Client: How does a nanobody grip a site where water-avoiding valines, leucines and isoleucines lie among polar side chains and backbone groups? My target is a nuclear transport factor 2 family protein from Kineosporia.

The target sequence is: MDARKALLIDAYRRFNGRDLDGLLSMMTDDVEWPDVPNQKVLTSKDEIREYWRGQLAVTDPQVVPTDFEPGADDDELVAVVEQEVRGLGGEMILERQEIRHRYSFRDGLVRRMVVE

The starting nanobody is: EVQLVESGGGLVQPGGSLRLSCAASRFMEEFDYMYWVRQAPGKGLEWVSEISDDGTTTKYPDSVKGRFTISRDNAKNTLYLQMNSLRPEDTAVYYCAAFKLSKRDKHTYLAPYRGQGTLVTVSS

Consultant: Covering nonpolar surface releases water, but any polar group buried along the way needs a new partner. All structures and binding outcomes here are computed, and none is measured. Numbering runs sequentially along each chain, without an antibody scheme.

Client: With the starting design as the current lead, does R104P tend to improve or spoil binding?

Consultant: It seems to do neither in the predictions, so it is not kept. Arg104, in the binder's CDR3 loop, rests against target Val36 and Gln39 and hydrogen-bonds to the backbone of Pro37. Proline makes no lasting contact, while binder Leu110 gains packing against target Val85 and Leu94. Arginine's contacts may be dispensable, or that packing may compensate.

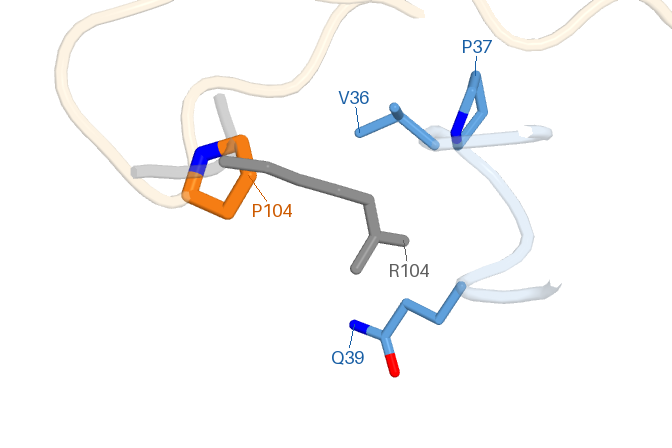
R104P is shown near target Val36, Pro37 and Gln39, with the old side chain gray, the new one orange and target residues blue. Throughout, dashed lines are the polar contacts of just the one model drawn; some don't hold up in repeat predictions, and the text doesn't count them.

Client: How does H107N alter the interaction?

Consultant: It leaves the modelled interaction about the same, and histidine stays. In CDR3, His107 lies against target Ile99 and hydrogen-bonds to the backbone of Glu116. Asparagine preserves the bond but loses the packing, suggesting that the ring itself is not essential.

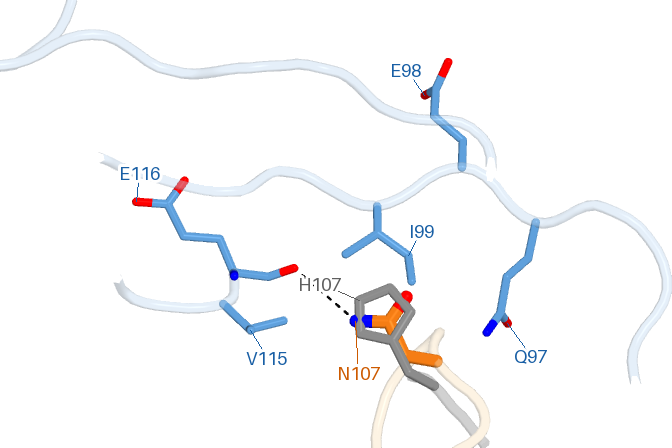
H107N is shown with target Gln97, Ile99 and Glu116.

Client: A colleague asks how the R104Y/Y109L mutant compares with the current lead. What is your opinion?

Consultant: It is predicted to bind far more poorly and is set aside. These CDR3 edits replace both the arginine that reaches the target's Pro37 backbone and the tyrosine ring lying on target Val36. No reliable binding arrangement emerges, so the new contacts are unknown and neither edit can be blamed alone.

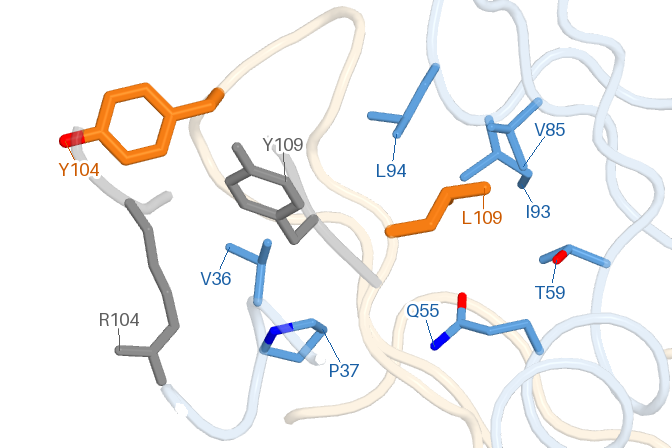
R104Y/Y109L is laid onto the earlier design's pose, near target Val36, Pro37 and Gln55.

Client: Does T108D enhance binding?

Consultant: No, it reduces predicted binding, so threonine stays. Thr108 in CDR3 sits against target Leu94, and its backbone hydrogen-bonds to target Gln97. The mutant cannot be placed with confidence, but a plausible cost is putting aspartate's water-loving charge beside a leucine.

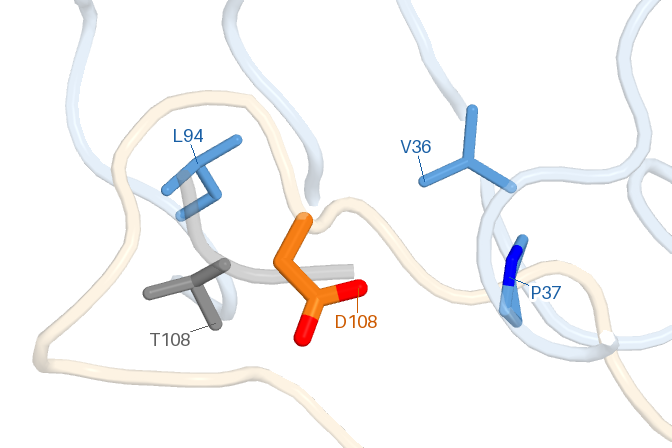
T108D is shown with target Val36, Pro37 and Leu94.

Client: Does Y33R/E50K leave binding intact?

Consultant: No, it severely impairs computed binding, and both edits are dropped. Tyr33 in CDR1 covers target Glu91 and Ile93. Glu50 in CDR2 hydrogen-bonds to the backbone of target Gly89, although it sits near the similarly charged Glu91. Positive side chains might seem a natural match, yet the mutant has no dependable pose. Losing the ring or the bond, or crowding positive charges together, could outweigh any attraction.

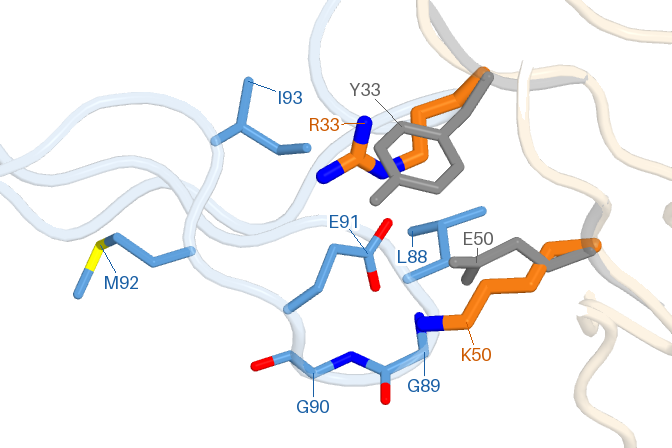
Y33R/E50K is laid onto the earlier design's pose, near target Gly89, Glu91 and Ile93.

Client: Would R104K tend to help or harm binding?

Consultant: Neither is expected, so the current lead stands. Lysine keeps the positive charge and the contact with target Val36, but gives up Gln39 and the bond to Pro37. As with proline, that hydrogen bond appears to matter little.

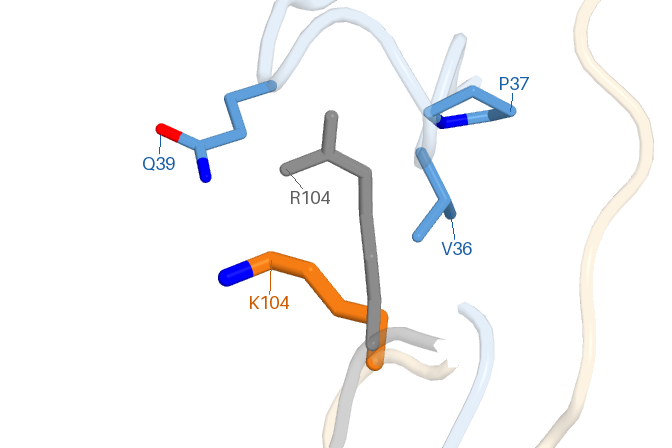
R104K is shown with target Val36, Pro37 and Gln39.

Client: Tell me how A111K alters the interaction.

Consultant: The predicted interaction is enhanced, and this mutant becomes the current lead. Ala111 in CDR3 has no persistent contact, whereas lysine reaches target Pro37, probably laying its hydrocarbon stem against the ring. Binder Leu110 also gains target Val85 and Leu94. It does so in R104P without a net benefit, which makes the Pro37 contact a reasonable explanation.

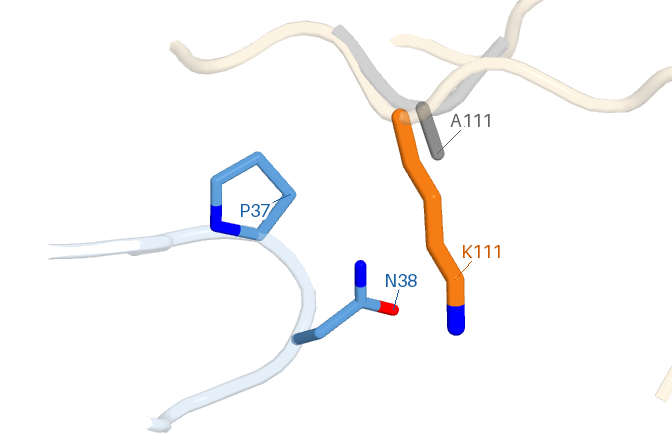
A111K is shown with target Pro37 and Asn38.

Client: My colleague wonders whether Y109L/L110F binds more strongly or more poorly than the current lead. Which is it?

Consultant: Far more poorly, by prediction, so it is discarded. Binder Tyr109 rests on target Val36, while its CDR3 neighbor Leu110 nestles among target Thr59, Val85 and Leu94 and makes a backbone hydrogen bond to Gln55. The mutant has no trustworthy placement. Leucine may be a poor substitute for the flat ring, or phenylalanine too bulky for leucine's space.

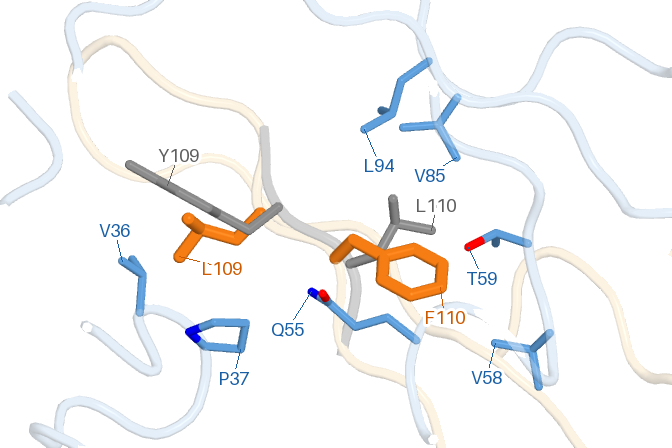
Y109L/L110F is shown with target Val36, Gln55, Thr59, Val85 and Leu94.

Client: Does the R104I/H107L mutant enhance binding?

Consultant: Yes, it enhances modelled binding, and both edits join the current lead. Binder Arg104, by now leaning on target Gln39, gives way to an isoleucine against Val36. Binder Leu107 loses histidine's bond to target Glu116 but keeps Ile99 and adds Gln97. Elsewhere, binder Tyr109 gains target Pro37, and binder Leu101 leaves target Leu94. Nonpolar side chains plausibly suit these hydrocarbon surfaces, though the credit belongs to the pair.

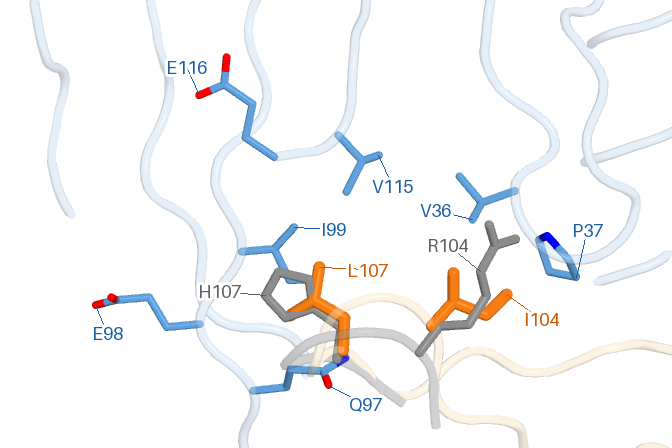
R104I/H107L is shown with target Val36, Gln97, Ile99 and Glu116.

Client: Is binding intact after L110F/Y113N?

Consultant: No, it is predicted to be badly impaired, and neither edit is kept. Leu110 fits against target Thr59 and Val85, with its backbone bonded to Gln55, while Tyr113, also in CDR3, only grazes target Val58. The mutant's pose is too uncertain to read. Phenylalanine at 110 is again suspect, but again it comes with another edit.

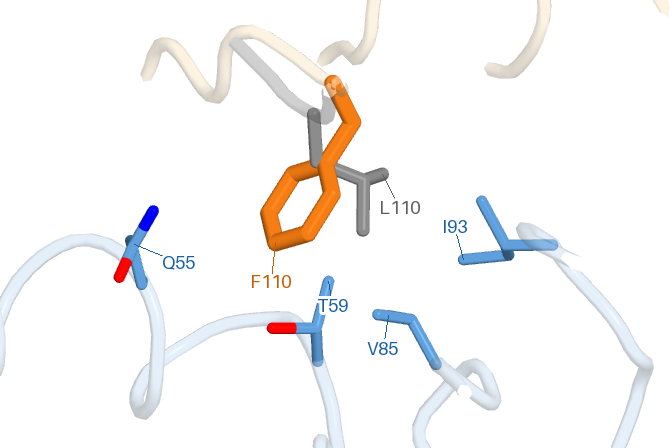
L110F is shown with target Gln55, Thr59, Val85 and Ile93.

Client: Does T108S/L110Q tend to improve or spoil binding?

Consultant: It spoils computed binding by a wide margin, so the current lead stays. Binder Ser108 still meets target Leu94, and binder Gln110 still meets Thr59 and Val85, but the backbone hydrogen bonds to target Gln97 and Gln55 disappear. So does the bond from binder Lys59 to target Gly89. Removing a methyl group and placing an amide against valine may leave the loop poorly seated.

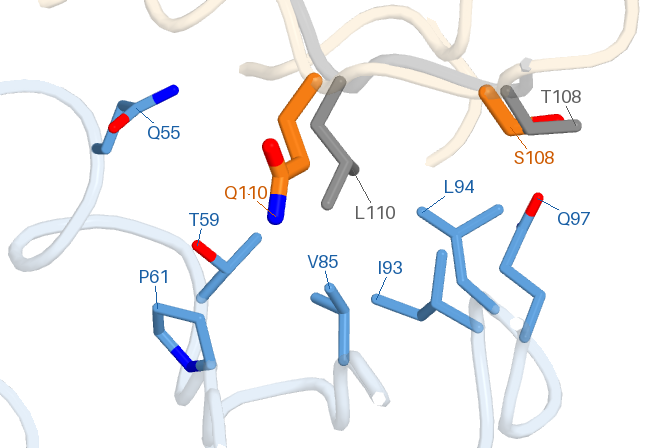
T108S/L110Q is shown with target Gln55, Thr59, Val85, Leu94 and Gln97.

Client: What does F99L/P112L do to the interaction?

Consultant: The modelled interaction is enhanced, and both CDR3 edits are carried forward. Binder Phe99 lies on target Val58, Thr59 and Ile93, whereas leucine merely brushes Thr59. At 112, proline's contacts with target Gly54 and Gln55 become leucine's with Gln55 and Val58. Binder Tyr109 also gains target Val115, and binder Lys59 gains Glu91.

In exchange, binder Tyr35 leaves target Leu88, and binder Glu50 and Lys59 lose their bonds to the Gly89 backbone. The loop may settle into a better overall fit, but the two edits' contributions cannot be separated.

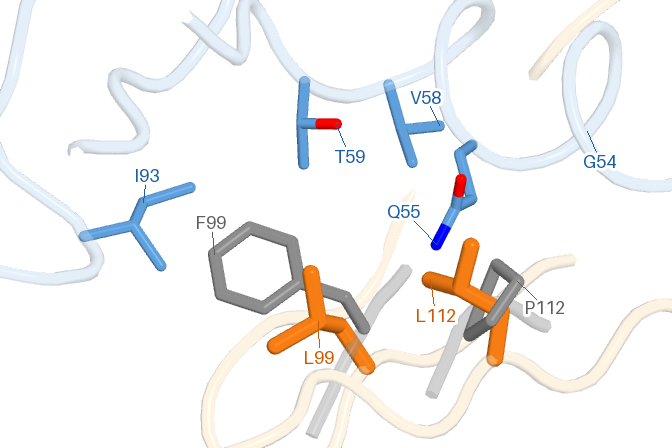
F99L/P112L is shown with target Gly54, Gln55, Val58, Thr59 and Ile93.

Client: What should I tell my colleague about Y109N, relative to the current lead?

Consultant: That it is expected to bind far more poorly, so tyrosine remains. Binder Tyr109 spans target Val36, Pro37 and Val115. Asparagine keeps Val36, meets Tyr51 and hydrogen-bonds to the backbone of Pro34, but abandons Pro37 and Val115. Neighboring contacts shift too: binder Thr108 loses its backbone bond to target Gln97, while binder Leu110 gains one to Gln55. This single edit suggests that new polar contacts cannot replace a broad ring on this nonpolar patch.

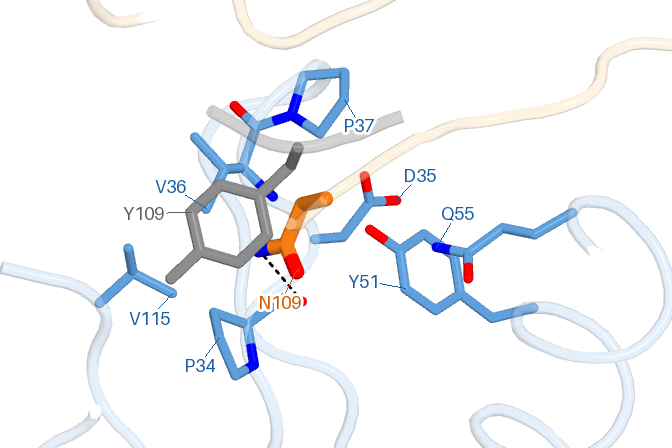
Y109N is shown with the old binder laid onto the new pose, near target Pro34, Val36, Pro37, Tyr51 and Val115.

Client: Does Y35W/Y109K enhance binding?

Consultant: No, it greatly reduces predicted binding and is not adopted. Tryptophan at 35 in CDR1 touches target Val58, as tyrosine does. Lysine at 109 retains target Val36 but loses Pro37 and Val115, and binder Leu110 comes away from target Thr59. Given Y109N, losing the ring at 109 is the likelier cause, although tryptophan may contribute.

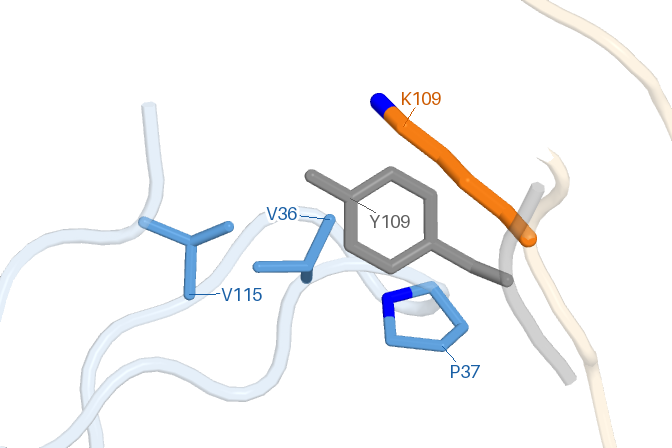
Y109K is shown with target Val36, Pro37 and Val115.

Client: Does T56G leave binding intact?

Consultant: Yes, computed binding is essentially untouched, and the current lead keeps threonine. Neither residue at this CDR2 position makes sustained contact with the target, which probably explains the indifference.

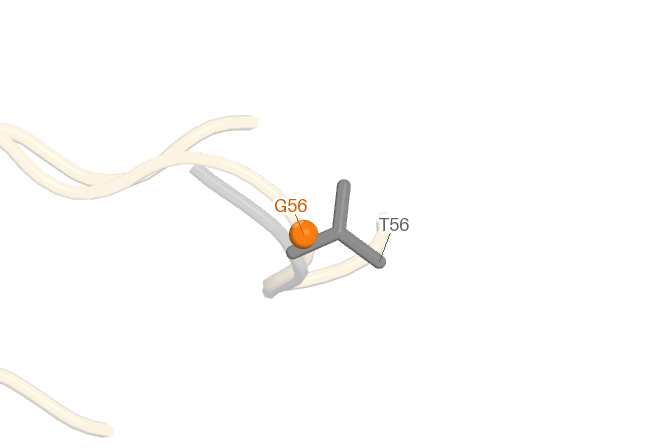
T56G is shown with no target residue close enough to draw.

Client: Does S102V tend to improve or spoil binding?

Consultant: It improves predicted binding and enters the current lead. Ser102 in CDR3 has no stable contact, and valine only skims target Pro37. A little extra nonpolar cover may help, but so light a touch does not fully explain the gain.

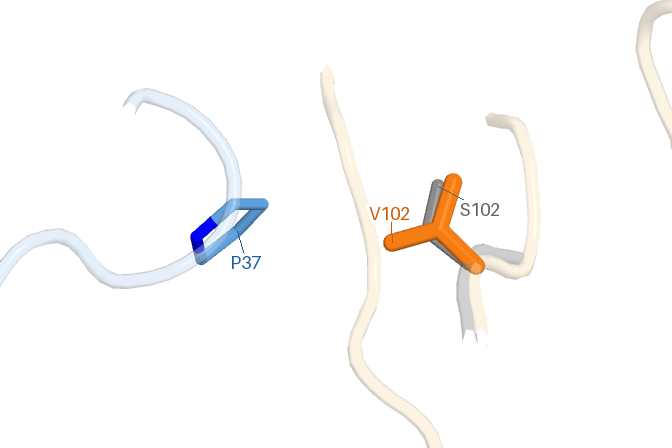
S102V is shown with target Pro37.

Client: Which design is best overall?

Consultant: The one carrying F99L/S102V/R104I/H107L/A111K/P112L. It has a confidently modelled interface and is predicted to bind far better than the starting nanobody.

Its sequence is: EVQLVESGGGLVQPGGSLRLSCAASRFMEEFDYMYWVRQAPGKGLEWVSEISDDGTTTKYPDSVKGRFTISRDNAKNTLYLQMNSLRPEDTAVYYCAALKLVKIDKLTYLKLYRGQGTLVTVSS

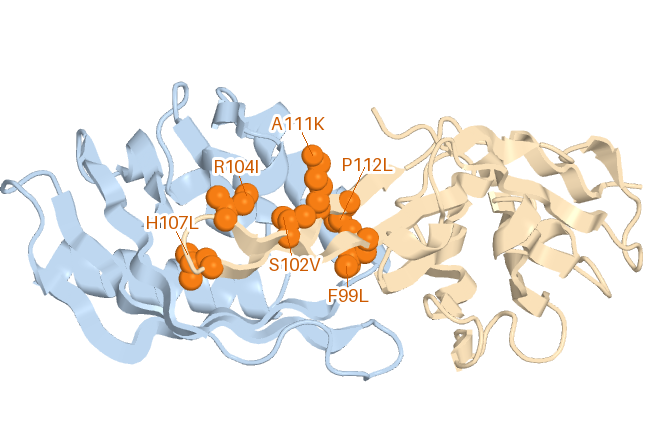
The whole final complex is shown with the target pale blue, the binder pale orange and side chains that differ from the start as orange spheres.

Client: So what does this target want from a binder?

Consultant: The predictions favor a CDR3 that covers its nonpolar surfaces closely. At the center are an aromatic Tyr109 over target Val36, Pro37 and Val115, an aliphatic Leu110 against Val85 and Leu94, and an uncharged Thr108 on Leu94, its backbone bonded to Gln97. Around them, the predictions favor a long lysine at 111 and a valine at 102 near target Pro37, plus the aliphatic binder pairs Ile104 with Leu107 and Leu99 with Leu112.

Outside CDR3, binder Tyr33 and Tyr35 cover target Ile93 and Val58. Framework Leu45 meets target Ala57, and Trp47 meets Leu88 and Gly89, though no edit tests those two.

The predictions argue against aspartate at 108 and against losing the ring at 109. On the evidence of paired edits only, they also disfavor phenylalanine or glutamine at 110, and making both 33 and 50 positive beside target Glu91.